Client: The target is the bacterial 50S ribosomal protein L29, with this sequence: MTKKMTELTGAEVNKGVQASESGGTMITGAGIDFYKLLTIRQALQLQMVGMRMSSRLPQGTTLARRHLGLKGNKESLLRQVQELIDRIQAERAADAAERAADAD

The starting minibinder is: SSKEKEVIITLEDLEKAKNMSEEEIREFIIRKAKEAGADEAMLRAIKKLGFEALLTIIGLLRQGKIDVKDLEKYFKDD

Folding the sequences together gives this model.
């Protein structure tokens, strides 16, 4: 059963964003979904000021409605997406702090 | 026309911006906005909010967390 992007947790995202042994960052699973969410936020922010990344990419409102199932005007959508990001980032920080405390 | 009020940052522009300083990026974006016919209110909005939004995307590109191809791959629709 596929989990909705609005239900992502910070712990799940941290598992999907890990340093690789080659020195880069490995982005998998929930990590990919989180970076999609960030991109939707950026697309909305650009749309708010009349900017757009490429004429071939959907506007931020379209992305939020299609990929996140959210409703509302562009201002409401941006607020909702930002709130999701803020919650996930707080959970990521808490998860990271808990893992650091458990490490000797 | 309504299309003249839209400032389009191409994927090529983003690729160039990865190698620019923050000041160079600001100048580049303002130049593109003026060329697109942005009025004073739009320029103020870009300086206040749009610049920060673009810097975030450029930062992700520099860190290798997303790629220009990923932007098209993830969200490519007609």
């Amino acid at each position: 059963m596929t989990k909705k992007m609005t239900e992502l947790t910070g712990a799940e995202v941290n598992k999907g964003v890990q340093a690789s042994e080659s020195g880069g960052t490995m982005i998998t699973g929930a990590g990919i979904d989180f970076y999609k969410l960030l991109t939707i936020r950026q697309a909305l922010q650009l749309q708010m000021v009349g900017m757009r990344m490429s004429s071939r990419l959907p506007q931020g409102t379209t992305l939020a409605r299609r990929h996140l199932g959210l409703k509302g005007n562009k201002e409401s959508l941006l607020r909702q997406v930002q709130e999701l990001i803020d919650r996930i980032q707080a959970e990521r920080a808490a998860d990271a702090a808990e893992r650091a405390a458990d490490a000797d | 026309s309504s299309k003249e009020k839209e400032v389009i940052i191409t994927l090529e522009d983003l690729e160039k911006a990865k190698n620019m300083s923050e000041e160079e990026i600001r100048e580049f974006i303002i130049r593109k906005a003026k060329e697109a016919g942005a009025d004073e209110a739009m320029l103020r909005a870009i300086k206040k909010l749009g610049f920060e939004a673009l810097l975030t995307i450029i930062g992700l590109l520099r860190q290798g967390k997303i790629d220009v191809k990923d932007l098209e791959k993830y969200f490519k629709d007609d």

Consultant: All structures and effects on binding discussed here are computed rather than measured.

Client: What does L49I do, in the binder's third helix?

Consultant: It is predicted to improve binding, so this variant becomes the parent. Ile49 rests against the target's Val49, just as leucine does, while the binder's Ile57 and Leu71 gain contact with the target's Thr39. Isoleucine branches closer to the backbone, which may seat the helix a little differently.

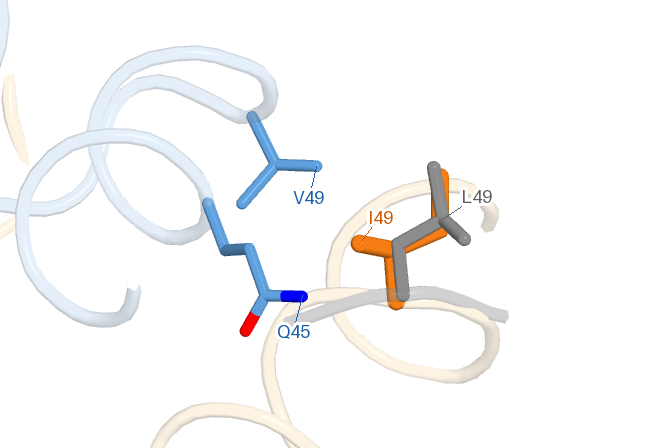
L49I is shown by the target's Gln45 and Val49, with the old side chain gray, the new one orange and target residues blue. These views use one predicted model apiece and draw its polar contacts as dashes; the text goes by what most predictions agree on, which may be fewer bonds.

Client: What about K65L, in a binder loop?

Consultant: The modelled interaction gets weaker. Lys65 both lies against the target's Tyr35 and hydrogen-bonds to it. Leucine keeps the ring contact and reaches the target's Thr25 and Ile27, but its side chain cannot hydrogen-bond. The added contact apparently fails to make up for that, and lysine stays.

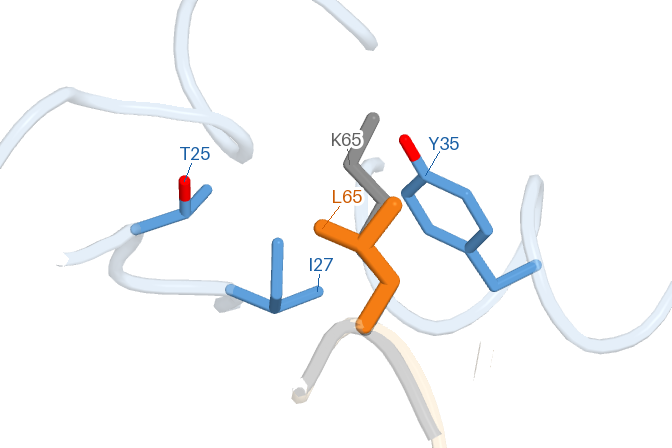
K65L is shown with the target's Thr25, Ile27 and Tyr35.

Client: And A45E together with I46V, in the third helix?

Consultant: Predicted binding is about the same, so the parent stands. Glu45 touches the target's Val49, as alanine does. The shorter Val46 keeps the target's Met51 but loses Val49, and the binder's Lys65 picks up the target's Ile27. The replacements may each be harmless, or they may offset one another.

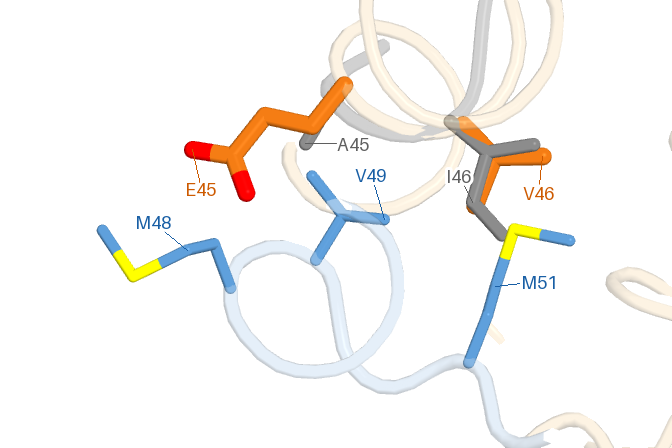
A45E and I46V appear near the target's Met48, Val49 and Met51.

Client: How does M42Q fare, in that same helix?

Consultant: This variant is more likely to bind, by the model, and is carried forward. Methionine leans on the target's Gly50, whereas glutamine hydrogen-bonds to the backbone of the target's Val49. An amide can satisfy an exposed backbone group, which plausibly explains the gain. Elsewhere, the binder's Glu4 meets Gly50 and its Ile66 meets the target's Tyr35, while its Glu6 loses close packing with the target's Arg52 and a hydrogen bond to Gln59.

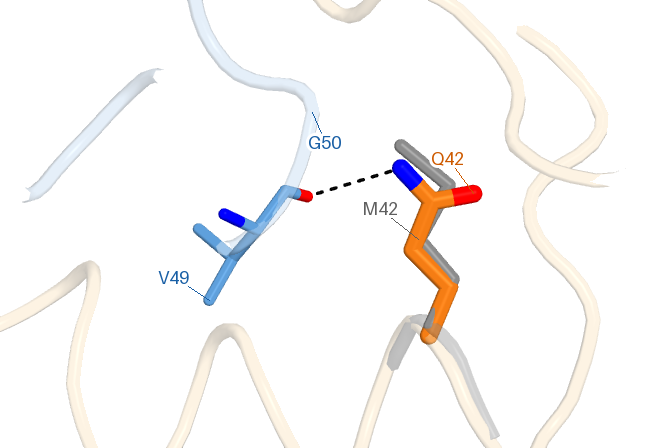
M42Q is drawn beside the target's Val49 and Gly50.

Client: What happens with N19S, in the first helix?

Consultant: The prediction hardly moves, and Asn19 is kept. Neither small polar side chain has a lasting contact with the target. The binder's Ile66 slips off the target's Tyr35, with no evident overall cost.

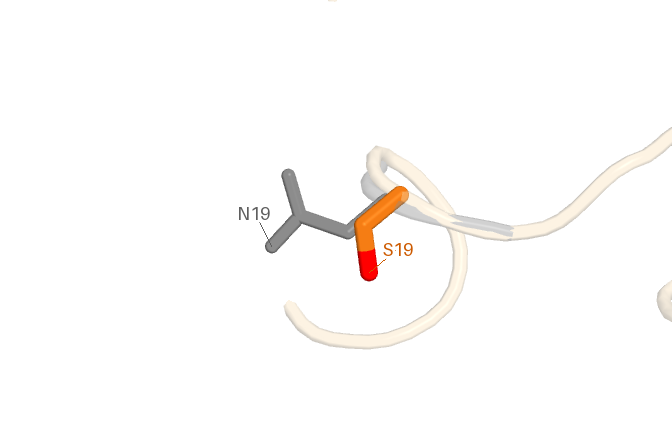
N19S is shown with no target residue close enough to draw.

Client: What of V7Y with I8L, in the binder's strand?

Consultant: They are predicted to impair binding severely, and both are dropped. In the parent, Val7 forms backbone hydrogen bonds with the target's Gly50 and Arg52 and nestles against Met51, while Ile8 touches the target's Ser54. The variant cannot be placed reliably on the target, so its contacts are unknown. A bulky tyrosine might crowd the strand pairing, and leucine favors strands less than isoleucine does, but neither replacement can be singled out.

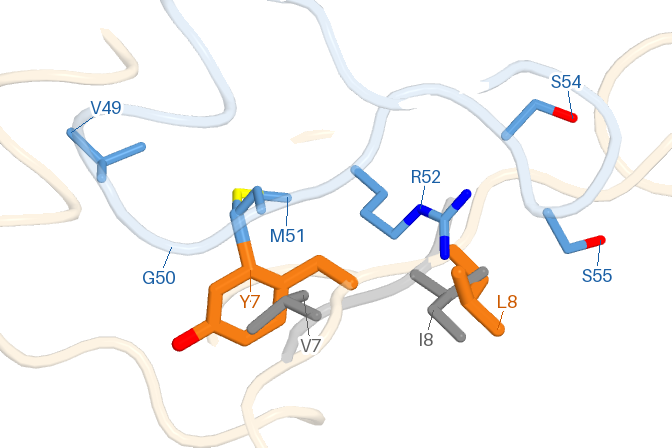
V7Y and I8L are shown with the target's Val49, Gly50, Met51, Arg52, Ser54 and Ser55.

Client: And L11M, in the first helix?

Consultant: By the model, this variant is less likely to bind, so Leu11 remains. Methionine preserves leucine's contact with the target's Ser54 and extends to Leu57, but the binder's Leu14 loses the target's Met53. The longer, more flexible chain may gain its reach at the expense of its neighbor's fit.

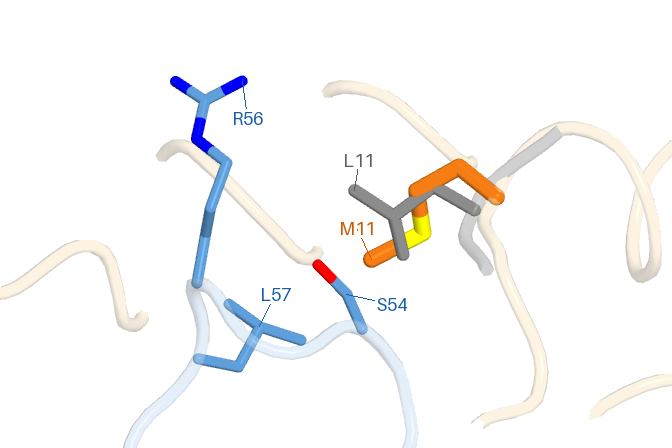
L11M appears with the target's Ser54, Arg56 and Leu57.

Client: What does I66M do, in the loop after the third helix?

Consultant: It weakens the modelled interaction and is not kept. Ile66 sits against the ring of the target's Tyr35, whereas methionine only grazes Tyr35 and Thr39. Both side chains are hydrophobic, so the compact, branched shape of isoleucine is probably what suits this spot.

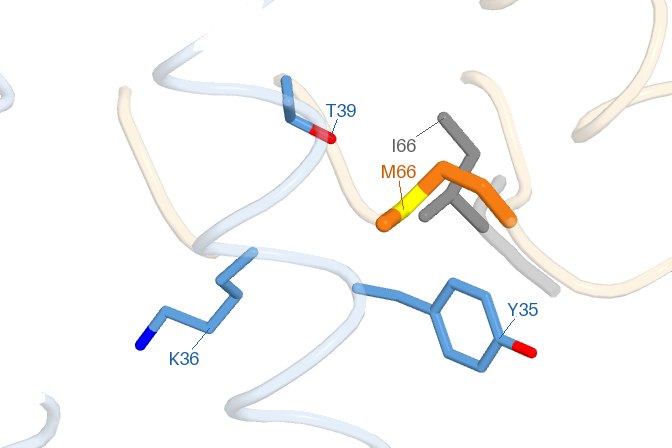
I66M is drawn with the target's Tyr35, Lys36 and Thr39.

Client: How about L54I, in the third helix?

Consultant: Predicted binding is essentially unchanged, and the parent keeps leucine. Either side chain lies against the target's Leu46 and Met51. This hydrophobic patch seems to accept both shapes.

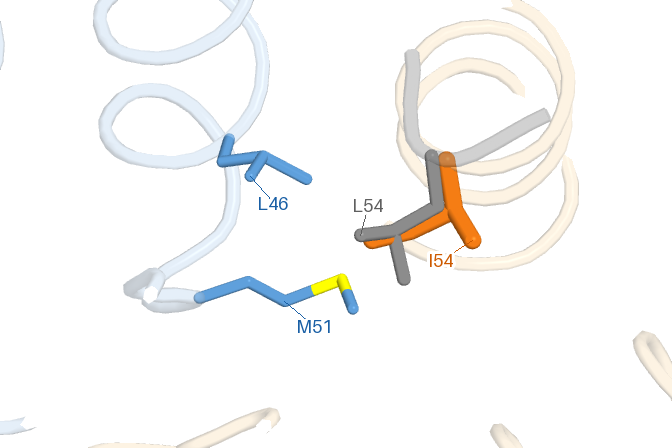
L54I is shown against the target's Leu46 and Met51.

Client: What comes of E4Y, near the binder's N-terminus, combined with Y74N in its fourth helix?

Consultant: The modelled interaction gets stronger, and both replacements enter the parent. Glu4 touches only the target's Gly50, while Tyr4 spreads across Met48, Val49 and Gly50. At the other site, Tyr74 contacts the target's Ile32 and Lys36, and the smaller asparagine retains only Lys36. An aromatic ring covering hydrophobic surface is a tempting explanation, but the gain can be credited only to the pair.

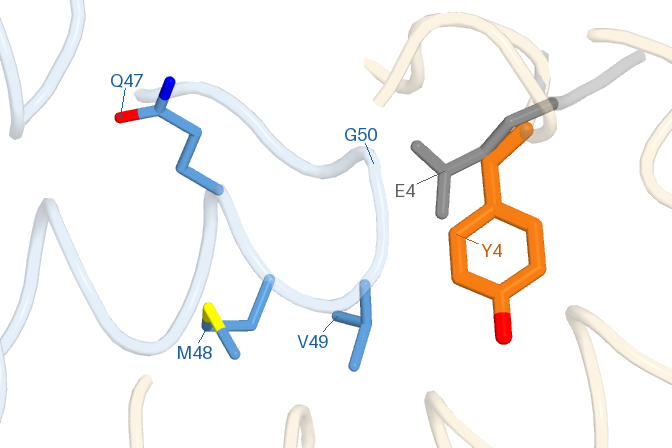
E4Y is shown with the target's Gln47, Met48, Val49 and Gly50.

Client: Does K16E, in the first helix, make a difference?

Consultant: Hardly any, by the model, so Lys16 stays. The charge is reversed, but neither lysine nor glutamate engages the target consistently, which probably explains the indifference.

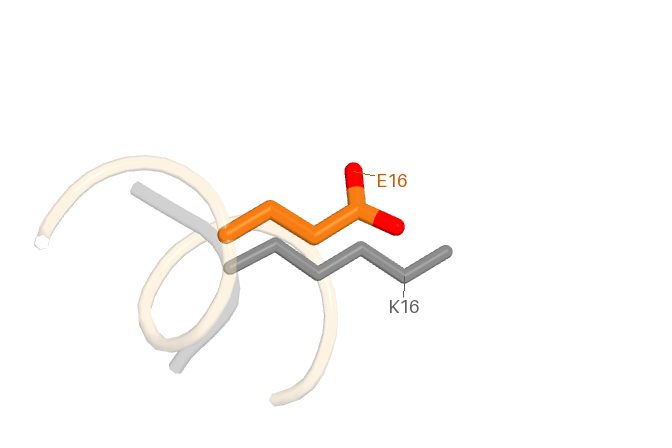
K16E is shown with no target residue near enough to include.

Client: And I29V in the second helix, with K76G near the C-terminus?

Consultant: The variant is about as likely to bind as the parent, by the model, and is set aside. Ile29 rests on the target's Met51, which valine only brushes. Lys76 has a marginal contact with the target's Arg66, and glycine has nothing lasting. The binder's Glu72 gains a salt bridge to the target's Arg56, while its Leu54 loses the target's Leu46. These gains and losses may cancel.

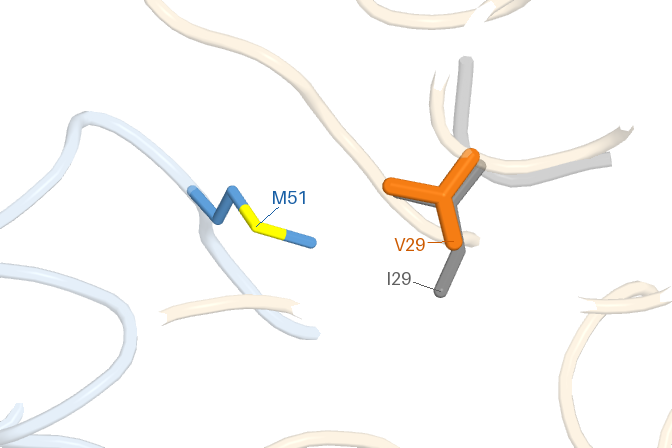
I29V is drawn next to the target's Met51.

Client: What about E6L, just before the strand, together with I29Y?

Consultant: Binding is predicted to be greatly impaired, so the parent is retained. Glu6 forms a salt bridge with the target's Arg52, and Ile29 contacts the target's Met51; for the variant, no dependable bound arrangement emerges. Leucine cannot pair with arginine's charge, and tyrosine may be too large beside Met51. Either or both could be responsible.

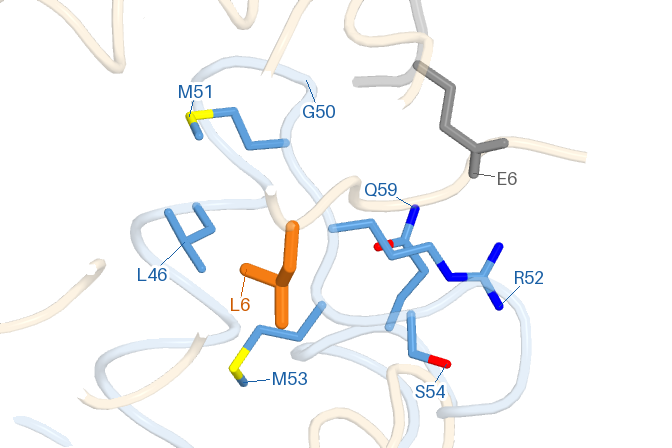
E6L, with the variant laid onto the earlier design's pose, is shown with the target's Leu46, Gly50, Met51, Arg52, Met53, Ser54 and Gln59.

Client: How do S1R, at the binder's very start, and I66T fare together?

Consultant: The modelled interaction gets much weaker, and neither is adopted. Ser1 just skims the target's Lys74, and arginine finds no stable partner. Threonine loses the contact that Ile66 makes with the target's Tyr35. Although branched like isoleucine, it is smaller and more polar. The earlier result with methionine makes position 66 the likelier culprit, though a contribution from Arg1 cannot be excluded.

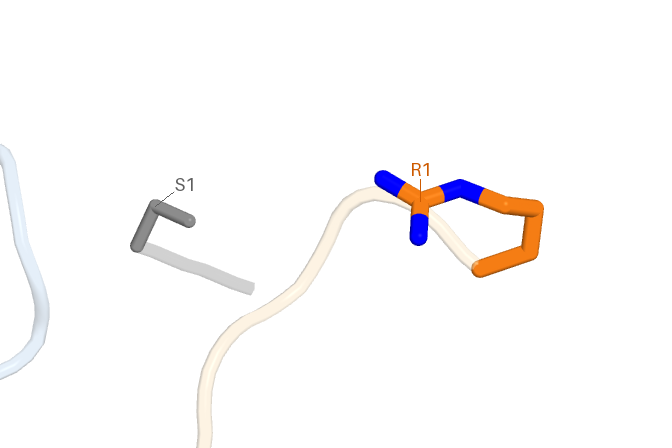
S1R is shown with the old binder laid onto the new pose and no target residue close enough to draw.

Client: What does Q42M do, putting methionine back in the third helix?

Consultant: It makes the design far less likely to bind, by the model, so Gln42 stays. Methionine touches the target's Val49 but loses glutamine's hydrogen bond to that residue's backbone. The binder's Tyr4 also loses Val49, and its Leu54 loses the target's Leu46. Tyr4 gains a hydrogen bond to the backbone of the target's Gly50, and the binder's Glu6 recovers its packing with Arg52 and its bond to Gln59, but these evidently do not compensate. Glutamine is thus favored in both parents, probably for its backbone hydrogen bond.

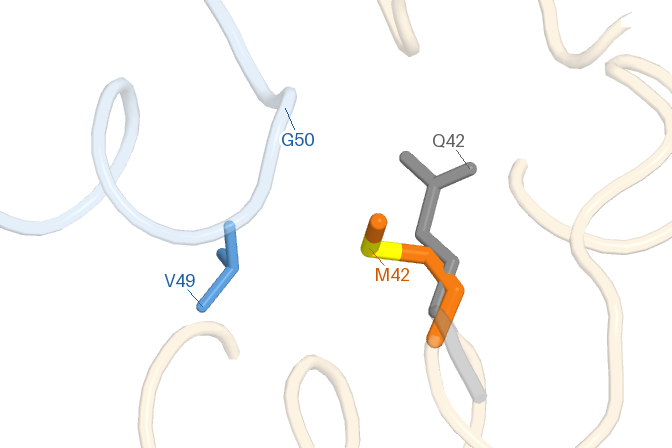
Q42M appears beside the target's Val49 and Gly50.

Client: And L60N, further along that helix?

Consultant: This replacement is predicted to impair binding and is discarded. Leu60 contacts the target's Tyr35 and Leu38, whereas polar asparagine keeps only Tyr35. The binder's Ala53 trades its backbone hydrogen bond to the target's Gln42 for simple contact, and its Ile57 loses Thr39. The binder's Ile49 and Leu54 gain the target's Gln45 and Met51, respectively. Together this suggests that the helix shifts when it loses a hydrophobic anchor.

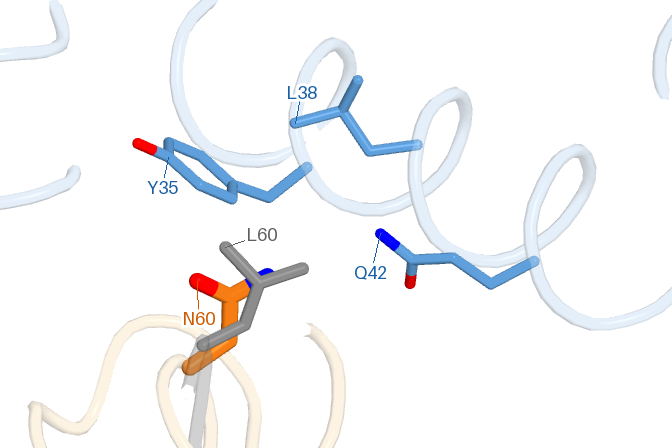
L60N is drawn with the target's Tyr35, Leu38 and Gln42.

Client: What happens with I49V, also in the third helix?

Consultant: The modelled interaction holds about level, and isoleucine is kept. Both side chains touch the target's Val49. Since valine matches isoleucine, which outperforms leucine in an earlier parent, branching near the backbone may matter more here than size.

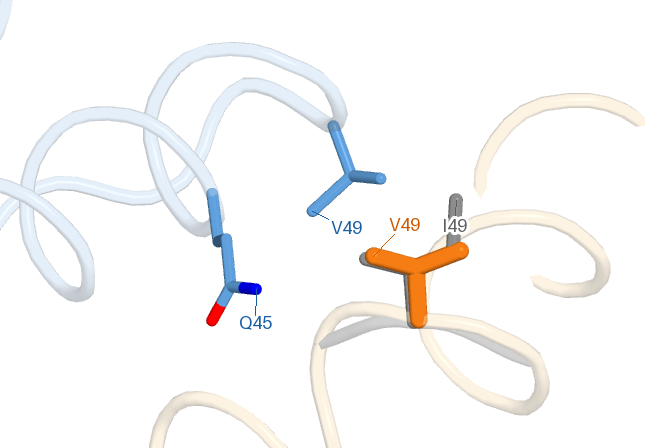
I49V is shown with the target's Gln45 and Val49.

Client: Which design is best overall?

Consultant: The one carrying L49I, M42Q, E4Y and Y74N. It is far more likely to bind than the starting design, by the model, and its interface is predicted with confidence.

Its sequence is: SSKYKEVIITLEDLEKAKNMSEEEIREFIIRKAKEAGADEAQLRAIKKIGFEALLTIIGLLRQGKIDVKDLEKNFKDD

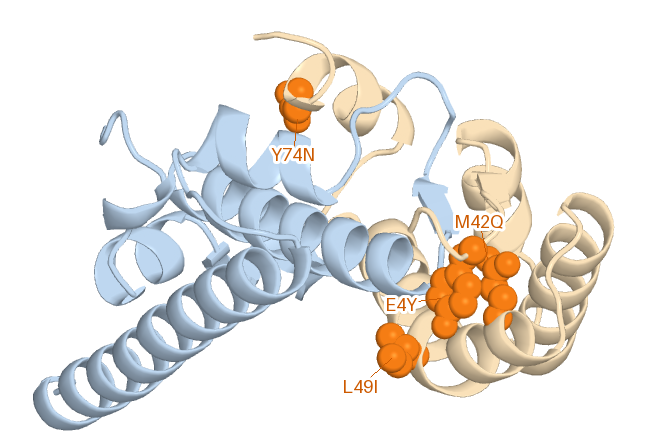
The whole final complex is shown with the target pale blue, the binder pale orange and the side chains that differ from the start as orange spheres.

Client: So what does this target want from a binder?

Consultant: The predictions favor a short strand whose Val7 and Ile9 pair with the target's backbone at Gly50, Arg52 and Ser54, with Glu6 alongside to meet Arg52's charge. Hydrophobic side chains at binder positions 7, 9, 29 and 46 surround the target's Met51, and Leu11 and Leu14 contact its Ser54 and Met53.

Around the target's Val49, they favor glutamine at binder position 42 to bond with the backbone and a branched residue such as isoleucine or valine at 49. Tyrosine at 4 covers this region too, though it is supported only in combination with Asn74.

At the target's Tyr35, the preference is for hydrophobic Leu60, compact Ile66 and hydrogen-bonding Lys65. The binder's Ile57 and Phe75 add contacts around the target's Thr39, although neither is varied here.

The predictions argue against methionine at binder positions 11, 42 or 66, leucine at 65 and asparagine at 60. Paired replacements that put a bulky ring at 7 or 29, remove the charge at 6 or make 66 polar fare especially poorly, though individual blame is uncertain. Positions 16 and 19 tolerate the replacements tried, and 54 accepts leucine or isoleucine. Reaching more target residues is not enough for a predicted gain if it costs an existing hydrogen bond or a neighbor's fit.